# Substitutions in a minibinder against a bacterial HIT family hydrolase

The target is a bacterial HIT family hydrolase.

Target sequence: MKRLWAPWRMAYVASAGSAPGCIFCNALAAGDDRKSLVLLRSAHSFLILNASPYTPGHLMSAVNRHVGTVAETTSEELADVMRLVAVATSTLAAEYRADGFNIGINQGRVAGAGIEDHLHVHVVPRWHGDSNFMPVLGQVRVLPEALEVTYDRLRSRRGG

Starting binder sequence: SKYAKLTEEKLDLFVKYILEFIKNHLPGFKMALLTFDKDGKAVYYIIDKDDNLFRYEGDKLIKL

The two are predicted to dock like this:
Amino acid sequence: MKRLWAPWRMAYVASAGSAPGCIFCNALAAGDDRKSLVLLRSAHSFLILNASPYTPGHLMSAVNRHVGTVAETTSEELADVMRLVAVATSTLAAEYRADGFNIGINQGRVAGAGIEDHLHVHVVPRWHGDSNFMPVLGQVRVLPEALEVTYDRLRSRRGG
Amino acid sequence: SKYAKLTEEKLDLFVKYILEFIKNHLPGFKMALLTFDKDGKAVYYIIDKDDNLFRYEGDKLIKL
Repeated sequence: MKRLWAPWRMAYVASAGSAPGCIFCNALAAGDDRKSLVLLRSAHSFLILNASPYTPGHLMSAVNRHVGTVAETTSEELADVMRLVAVATSTLAAEYRADGFNIGINQGRVAGAGIEDHLHVHVVPRWHGDSNFMPVLGQVRVLPEALEVTYDRLRSRRGG
Repeated sequence: SKYAKLTEEKLDLFVKYILEFIKNHLPGFKMALLTFDKDGKAVYYIIDKDDNLFRYEGDKLIKL
């Protein structure tokens, strides 16, 4: 029955219920990347750490403009978003020894994508054998590392 | 380094062919997913506006 599973949707539904406005726009505007968990800024996109308790190293590449669909993006914006996805996969492979990745986009309010209608690409690391233990079933934290520690590890690796 | 180049090629295909394709033909899609199977082969899934699940393969959408 469940052929595809999107763990990032469950975590965000819980968190997004309390956030005023767009969390992506707020993160860009805040001017404090460490507090907002912004790892890297680019001309059309930025890389941000998901505050999910269920998946270590769950990253998102978000377009800078507040647009909700791929159709609304320019080719330059989409290419830049996906370039940061490549940066995310390389960084996660090096830092967390990820064996693979699920990379996906949810769009449209009809799909129940939460209160943030701002296009972003999820990067969810996978480890060999983890398909039966993914924390999206939601009851146990898989990695108890503090988000600040994860941020510092990933930020120090992003430049090479 | 050839593994890094292969990863970039898979993501570039995702952008150039799959996302641009669904942008033009399925603009209301709910989900587009790139994953890798146990053999490391790239697998591409799409959920359209009507909750139909497809696999994108060989320039075709194959309904699952």

All structures and binding outcomes here are computed predictions, with no measured affinities behind them.

## Round 1: L33→Y

L33, on the binder's first strand, packs against target L4, W8 and N102. Replacing it with tyrosine is computed to be strongly unfavorable relative to the starting design, which remains the reference. The variant has no reliable pose, so its contacts are unknown. A rigid phenol ring may fit poorly where the leucine sat.

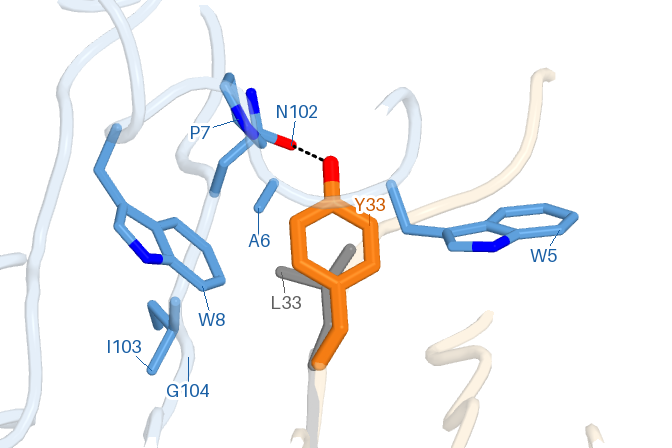
L33→Y near target W8, N102 and I103, with the old side chain in gray, the new one in orange and target residues in blue. These views use one predicted model apiece and draw its polar contacts as dashes; some don't hold up in repeat predictions, and the text doesn't count them.

## Round 2: F29→H, K30→R and L34→N

Binder loop residue F29 rests on target V70, I105 and Q107, and its backbone hydrogen-bonds to Q107. On the first strand, K30 pairs backbone to backbone with target Q107, while L34 both pairs with and packs against target I103.

Together the substitutions are computed to be strongly unfavorable and are discarded. No trustworthy pose emerges. Making two hydrophobic contact residues polar is a plausible cause, but the three effects cannot be separated.

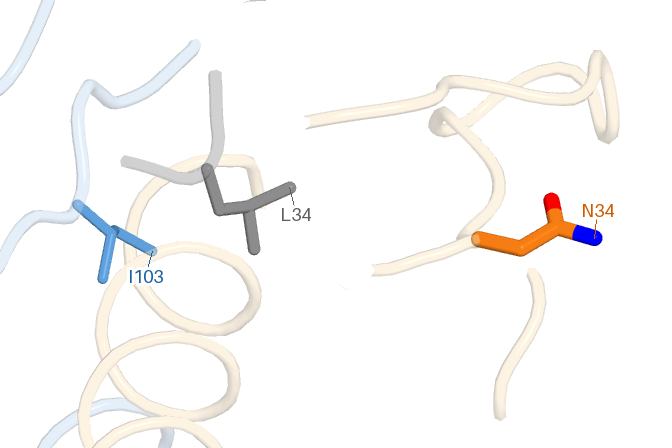
L34→N beside target I103, with the variant overlaid on the earlier design's pose.

## Round 3: K10→E, L13→E and V15→I

All three positions lie on the binder's first helix. V15 touches target L78 and M82, whereas K10 and L13 have no consistent partner. The combination is computed to be unfavorable, and the reference stands. With the pose uncertain, contacts cannot tell whether the added negative charge or the larger side chain at 15 is responsible.

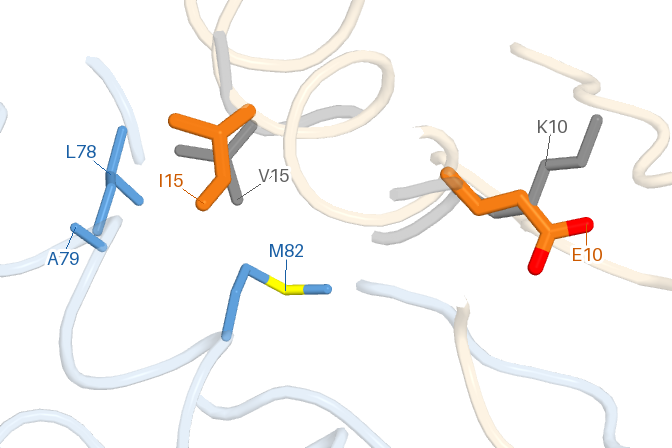
V15→I and K10→E, shown with target L78, A79 and M82.

## Round 4: I22→E

I22, late in the binder's first helix, makes no lasting contact with the target. Glutamate here is computed to be strongly favorable, and this variant becomes the reference.

E22 packs against target V70 and hydrogen-bonds to target Q107. Elsewhere, binder F14 gains contact with target I105, while binder K23, P27 and Y45 lose contacts with target V70, Q107 and L4, respectively. A side chain with a polar group may suit this spot better than pure hydrocarbon, but with so much rearranged, the gain need not come from the new hydrogen bond.

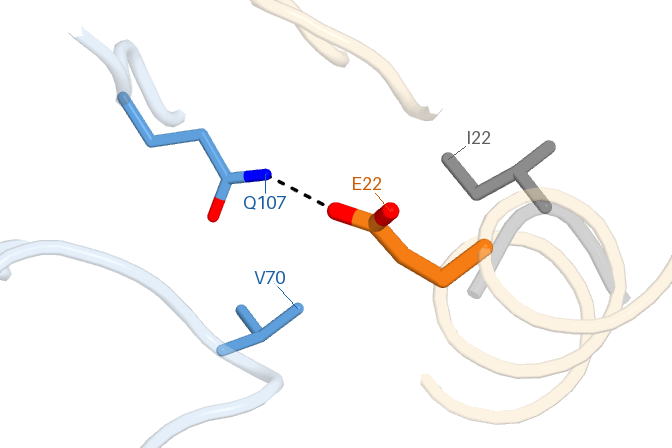
I22→E with target V70 and Q107, the old binder superimposed on the new pose.

## Round 5: L11→I and L19→F

On the binder's first helix, L11 contacts target V85, A86 and I103, and L19 contacts target L78. This pair is computed to be highly unfavorable and is not kept.

I11 touches only target M82, and F19 reaches target V70 as well as L78. Both remain hydrophobic, so shape is the likely problem. The bulkier ring might alter how the helix sits, though this round cannot apportion the loss.

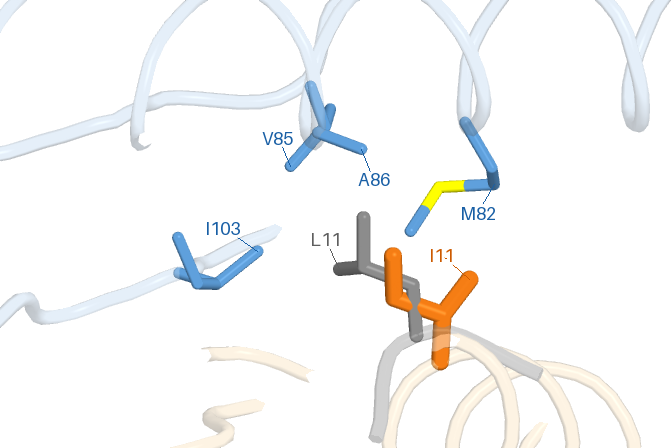
L11→I among target M82, V85, A86 and I103.

## Round 6: F29→Y and L53→Y

Binder F29 packs against target V70, I105 and Q107, while L53, on the third strand, has no regular target contact. The two tyrosines are computed to be unfavorable, leaving the reference unchanged.

The pose shifts. Y29 keeps its packing and backbone bond with target Q107 and adds another hydrogen bond there, but it leaves V70 and I105. Binder L19 also loses target L78. The extra polar contact may be poor compensation for hydrophobic packing, although Y53, still without a partner, could contribute.

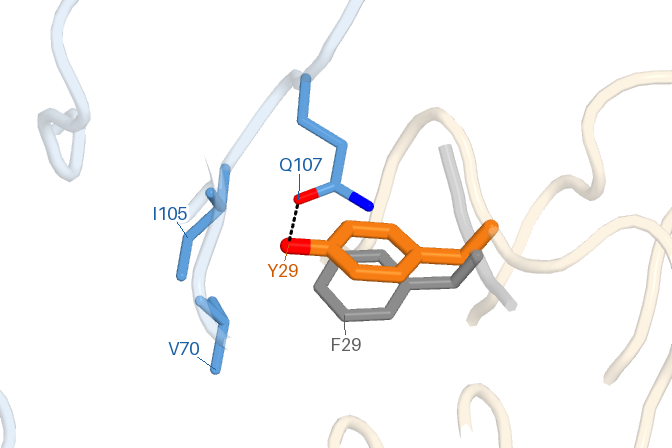
F29→Y with target V70, I105 and Q107.

## Round 7: E22→Y and R55→E

Binder E22 touches target V70 and hydrogen-bonds to Q107. R55, on the binder's third strand, has no stable partner. The substitutions are computed to be about neutral and are not carried forward.

Y22 preserves both interactions and adds target A71, while E55 stays unengaged. Binder Y3 and E8 pick up target G100 and A86, respectively, and binder F14 loses target M82. Position 22 apparently does not need a negative charge.

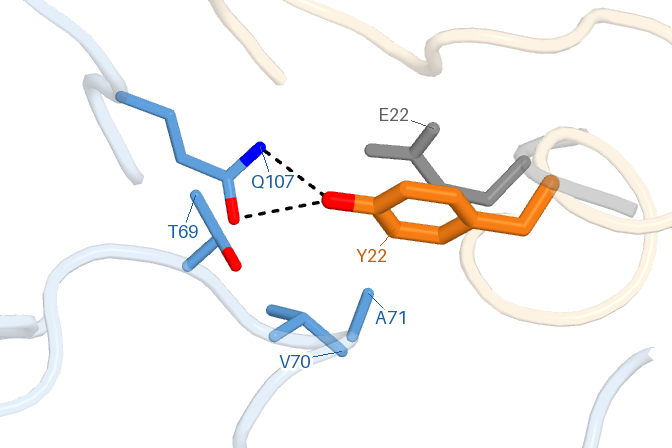
E22→Y near target V70, A71 and Q107.

## Round 8: F29→Q and K30→R

The ring of binder F29 lies against target V70, I105 and Q107, and neighboring K30 pairs with the backbone of Q107. Changing both is computed to be strongly unfavorable, so the reference holds.

R30 retains the backbone pairing, but Q29 packs and hydrogen-bonds only with target Q107. Binder L19 loses target L78, and binder E22 loses its bond to Q107. Removing the hydrophobic ring seems the likelier cause, though it is not isolated.

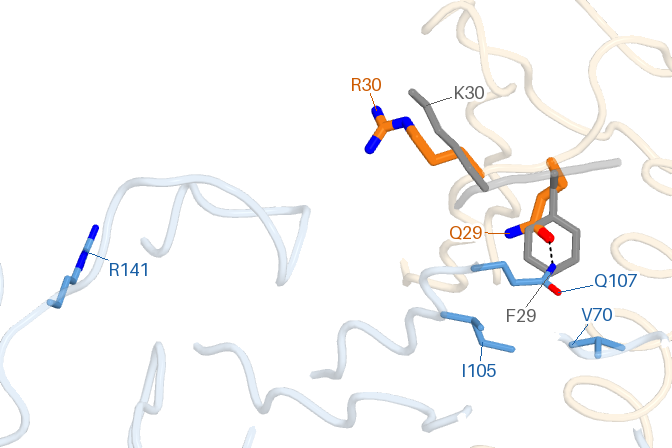
F29→Q and K30→R, with target V70, I105, Q107 and R141.

## Round 9: F29→P

Here binder F29, with its packing on target V70, I105 and Q107 and its backbone bond to Q107, is changed alone. Proline is computed to be unfavorable and is dropped.

The backbone bond survives, but all the packing at this position disappears, along with the bond from binder E22 to target Q107. This suggests that the phenylalanine side chain matters in itself, although proline may also constrain the loop.

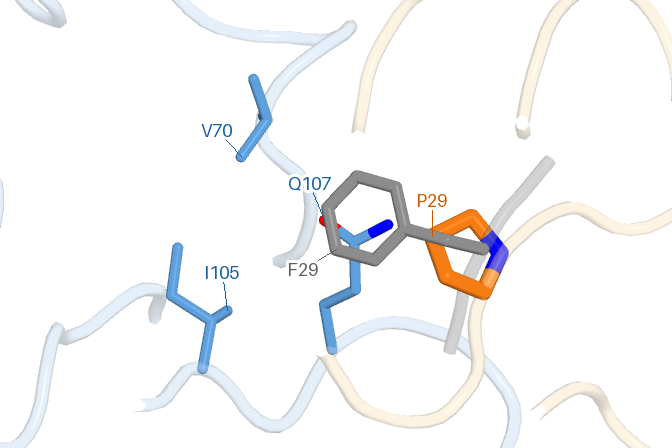
F29→P alongside target V70, I105 and Q107.

## Round 10: R55→L

R55, on the binder's third strand, has no persistent target contact. Leucine is computed to make essentially no difference, and the reference keeps arginine. L55 finds no partner either, which probably explains why losing the charge matters so little.

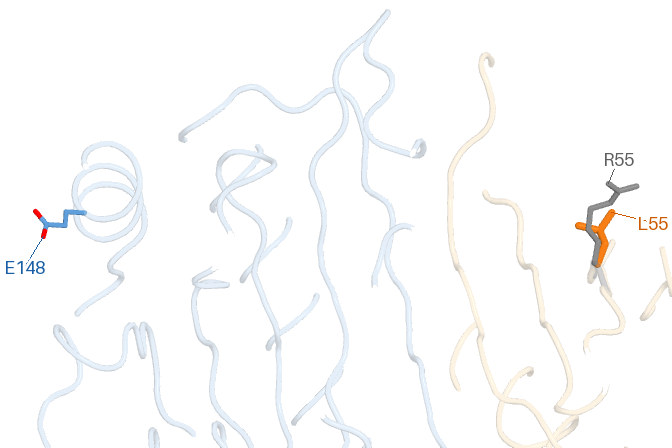
R55→L, shown with target E148.

## Round 11: L26→P, L53→E and F54→Y

Binder L26 sits in the loop after the first helix, and L53 and F54 sit on the third strand. None touches the target consistently. The set is computed to be favorable, and all three substitutions enter the reference.

The new residues make no regular contacts either, so contacts do not explain the gain. Proline might stiffen the loop, or a more polar strand might suit its surroundings, but no single substitution can be credited.

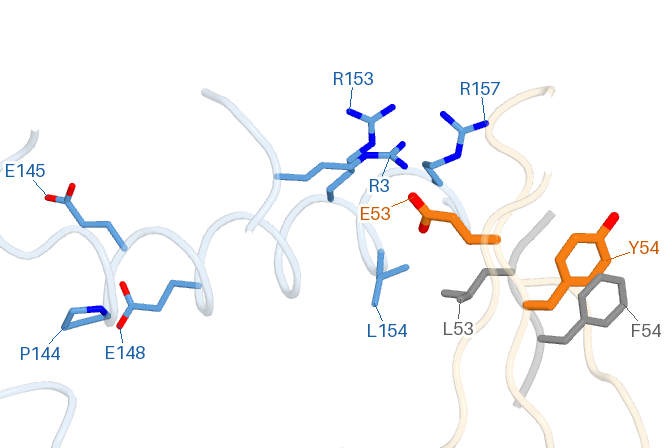
L53→E and F54→Y, with target residues including R3, E148, R153 and R157.

## Round 12: L11→M, Y45→M and E53→L

Binder L11 packs against target V85 and A86. Y45 and E53, on the second and third strands, lack steady partners. These substitutions are computed to be very unfavorable, and none is retained.

M11 touches target M82 and V85 but not A86, while M45 and L53 make no lasting contacts. Binder F14 loses target I103, and binder L33 loses target N102. Looser packing against the target strand may be involved, as may undoing the glutamate at 53.

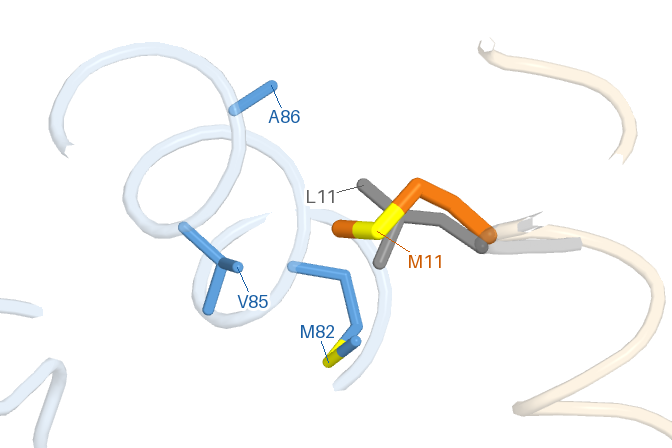
L11→M next to target M82, V85 and A86.

## Round 13: L19→A, F29→L and M31→F

Binder L19 contacts target V70 and L78, and F29 contacts target V70, I105 and Q107. M31, on the first strand, only grazes target W5, I105 and N106. The trio is computed to be unfavorable and is set aside.

A19 has no stable contact, L29 keeps only its packing on target Q107, and binder E22 loses target V70. In exchange, F31 packs against target W8 and N106, binder L33 reaches W8, and binder I18 reaches V70. These gains seem not to offset shrinking two hydrophobic side chains around target V70.

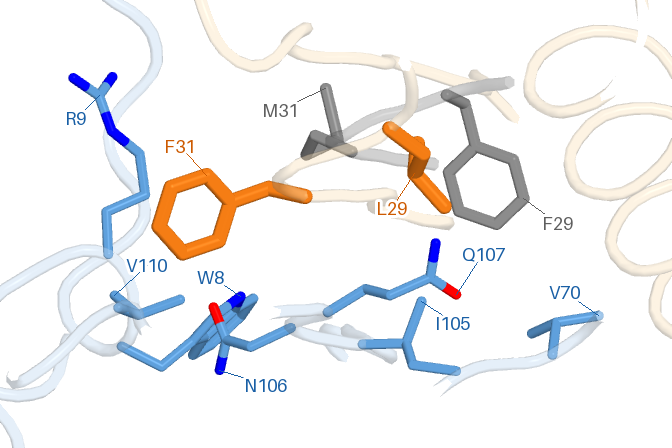
M31→F and F29→L, with target W8, V70, I105, N106 and Q107.

## Round 14: M31→K and L33→D

On the binder's first strand, M31 lightly touches target W5, I105 and N106, and L33 packs against target N102. Introducing the two charges is computed to be unfavorable, and the reference is unchanged.

K31 only brushes target I105 and N106, and D33 only brushes I103, G104 and I105. Neither finds an oppositely charged target partner, so the variant probably gives up packing for little in return.

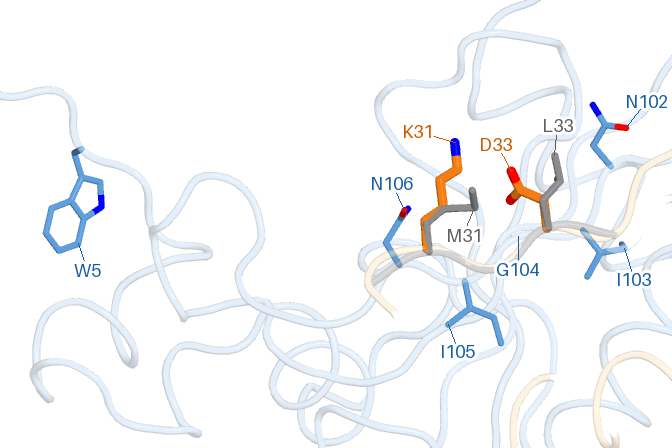
L33→D and M31→K, with target W5 and N102 through N106.

## Round 15: L6→V and K10→D

L6, in the loop before the binder's first helix, touches target T89 and I103. K10, on that helix, has no regular partner. The pair is computed to be favorable and is adopted as the reference.

V6 keeps both contacts and adds target F101, while D10 remains unengaged. The shorter, branched valine may nestle better between the target's helix and strand, although this round alone cannot separate it from the charge reversal.

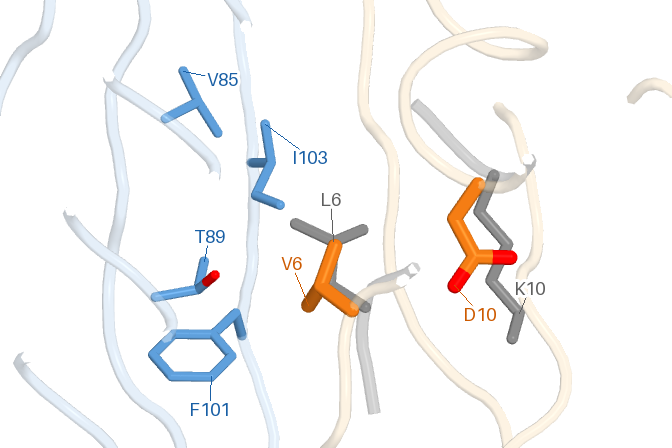
L6→V and K10→D, with target V85, T89, F101 and I103.

## Round 16: E22→S

Binder E22 packs against target V70 and hydrogen-bonds to Q107. Serine is computed to be roughly neutral, and glutamate stays.

S22 makes only glancing contact with target V70 and no bond to Q107, so that bond appears dispensable in this design. Glutamate, tyrosine and serine all carry a polar group, and the gain in round 4 may owe more to removing isoleucine than to any specific new contact.

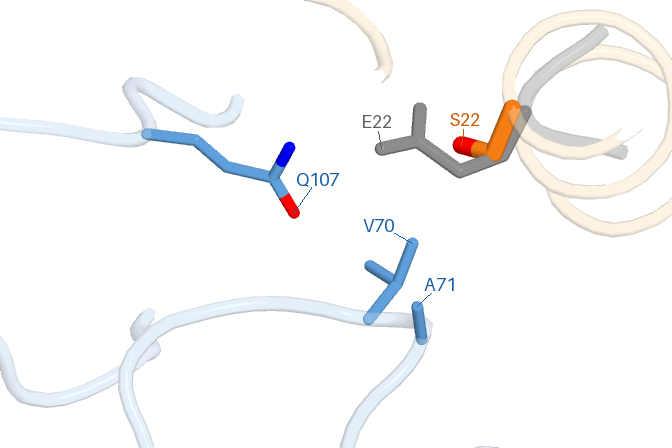
E22→S near target V70, A71 and Q107.

## Round 17: L11→W

Binder L11 now sits against M82, V85 and A86 on a target helix. Tryptophan is computed to be strongly unfavorable and is not adopted.

W11 keeps target M82 but trades V85 and A86 for V81 and V121. Binder V6, L19 and E22 lose target F101, L78 and V70, respectively. Losses this widespread suggest that the large indole fits only by disturbing the seating of the whole binder helix.

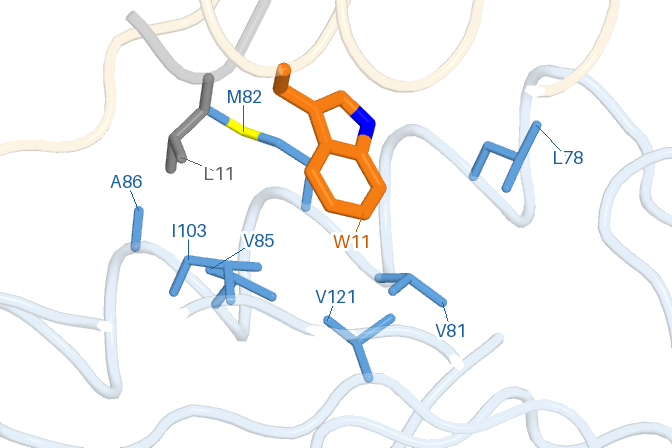
L11→W amid target V81, M82, V85, A86 and V121.

## Round 18: L11→I

Binder L11, in contact with target M82, V85 and A86, is changed to its isomer. The effect is computed to be about neutral, so the reference keeps leucine.

I11 holds target M82 and A86 and lets go of V85. An aliphatic side chain of the same size seems sufficient. This points toward L19→F as the main liability in round 5, though the surrounding sequence has changed since then.

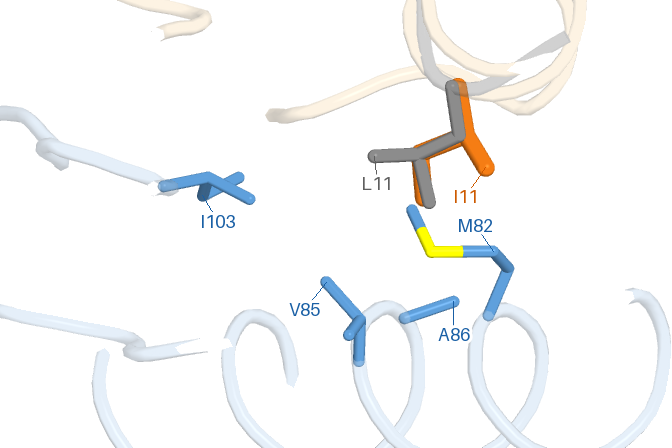
L11→I with target M82, V85, A86 and I103.

## Round 19: V6→L

Binder V6 packs against target T89, F101 and I103. Restoring leucine, with D10 left in place, is computed to be unfavorable, and valine stays.

L6 touches only target T89. This isolates position 6 and supports the inference that valine's compact shape contributes to the gain in round 15.

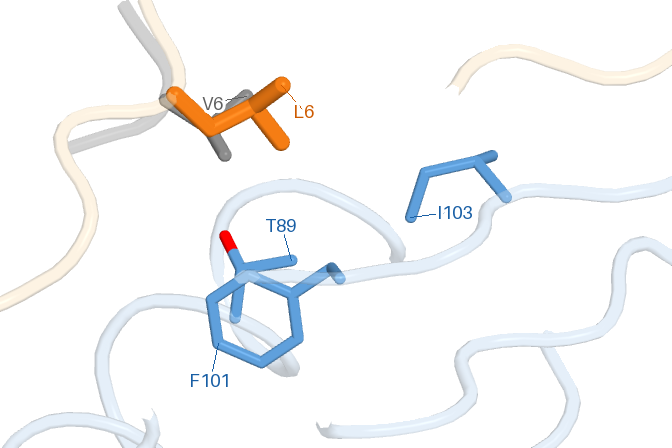
V6→L beside target T89, F101 and I103.

## The final design and what the target wants

The best design overall is the reference from round 15, which carries L6→V, K10→D, I22→E, L26→P, L53→E and F54→Y. It is computed to be far more favorable than the start, and its interface is predicted with confidence.

Final binder sequence: SKYAKVTEEDLDLFVKYILEFEKNHPPGFKMALLTFDKDGKAVYYIIDKDDNEYRYEGDKLIKL

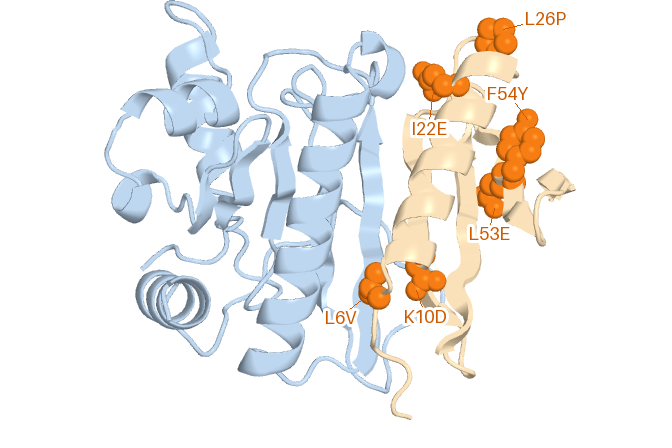
The final complex, with the target in pale blue, the binder in pale orange and side chains that differ from the start as orange spheres.

The predictions favor a binder that pairs a strand with the target's strand and covers the adjoining hydrophobic surface with a helix. The backbones of binder K30, A32 and L34 pair with target Q107, I105 and I103, respectively. L34 also packs against I103, while binder L33 packs against target N102 and T35 hydrogen-bonds to it.

On the helix, binder L11, F14, V15 and L19 cover target V70, L78, M82, V85, A86, I103 and I105. Position 11 favors a medium aliphatic side chain, leucine or isoleucine, and leucine is the best-supported choice at 19. In the flanking loops, valine is preferred to leucine at 6, and phenylalanine at 29 spans target V70, I105 and Q107 as no modelled replacement does. Position 22 is more permissive, accepting glutamate, tyrosine or serine.

The predictions argue against tryptophan at 11, isoleucine at 22, and tyrosine at 33 as tried in the starting design. Combinations that put polar or charged side chains at 29, 31, 33 or 34 also fare poorly. Above all, they favor preserving well-fitted hydrophobic packing over trading it for another hydrogen bond.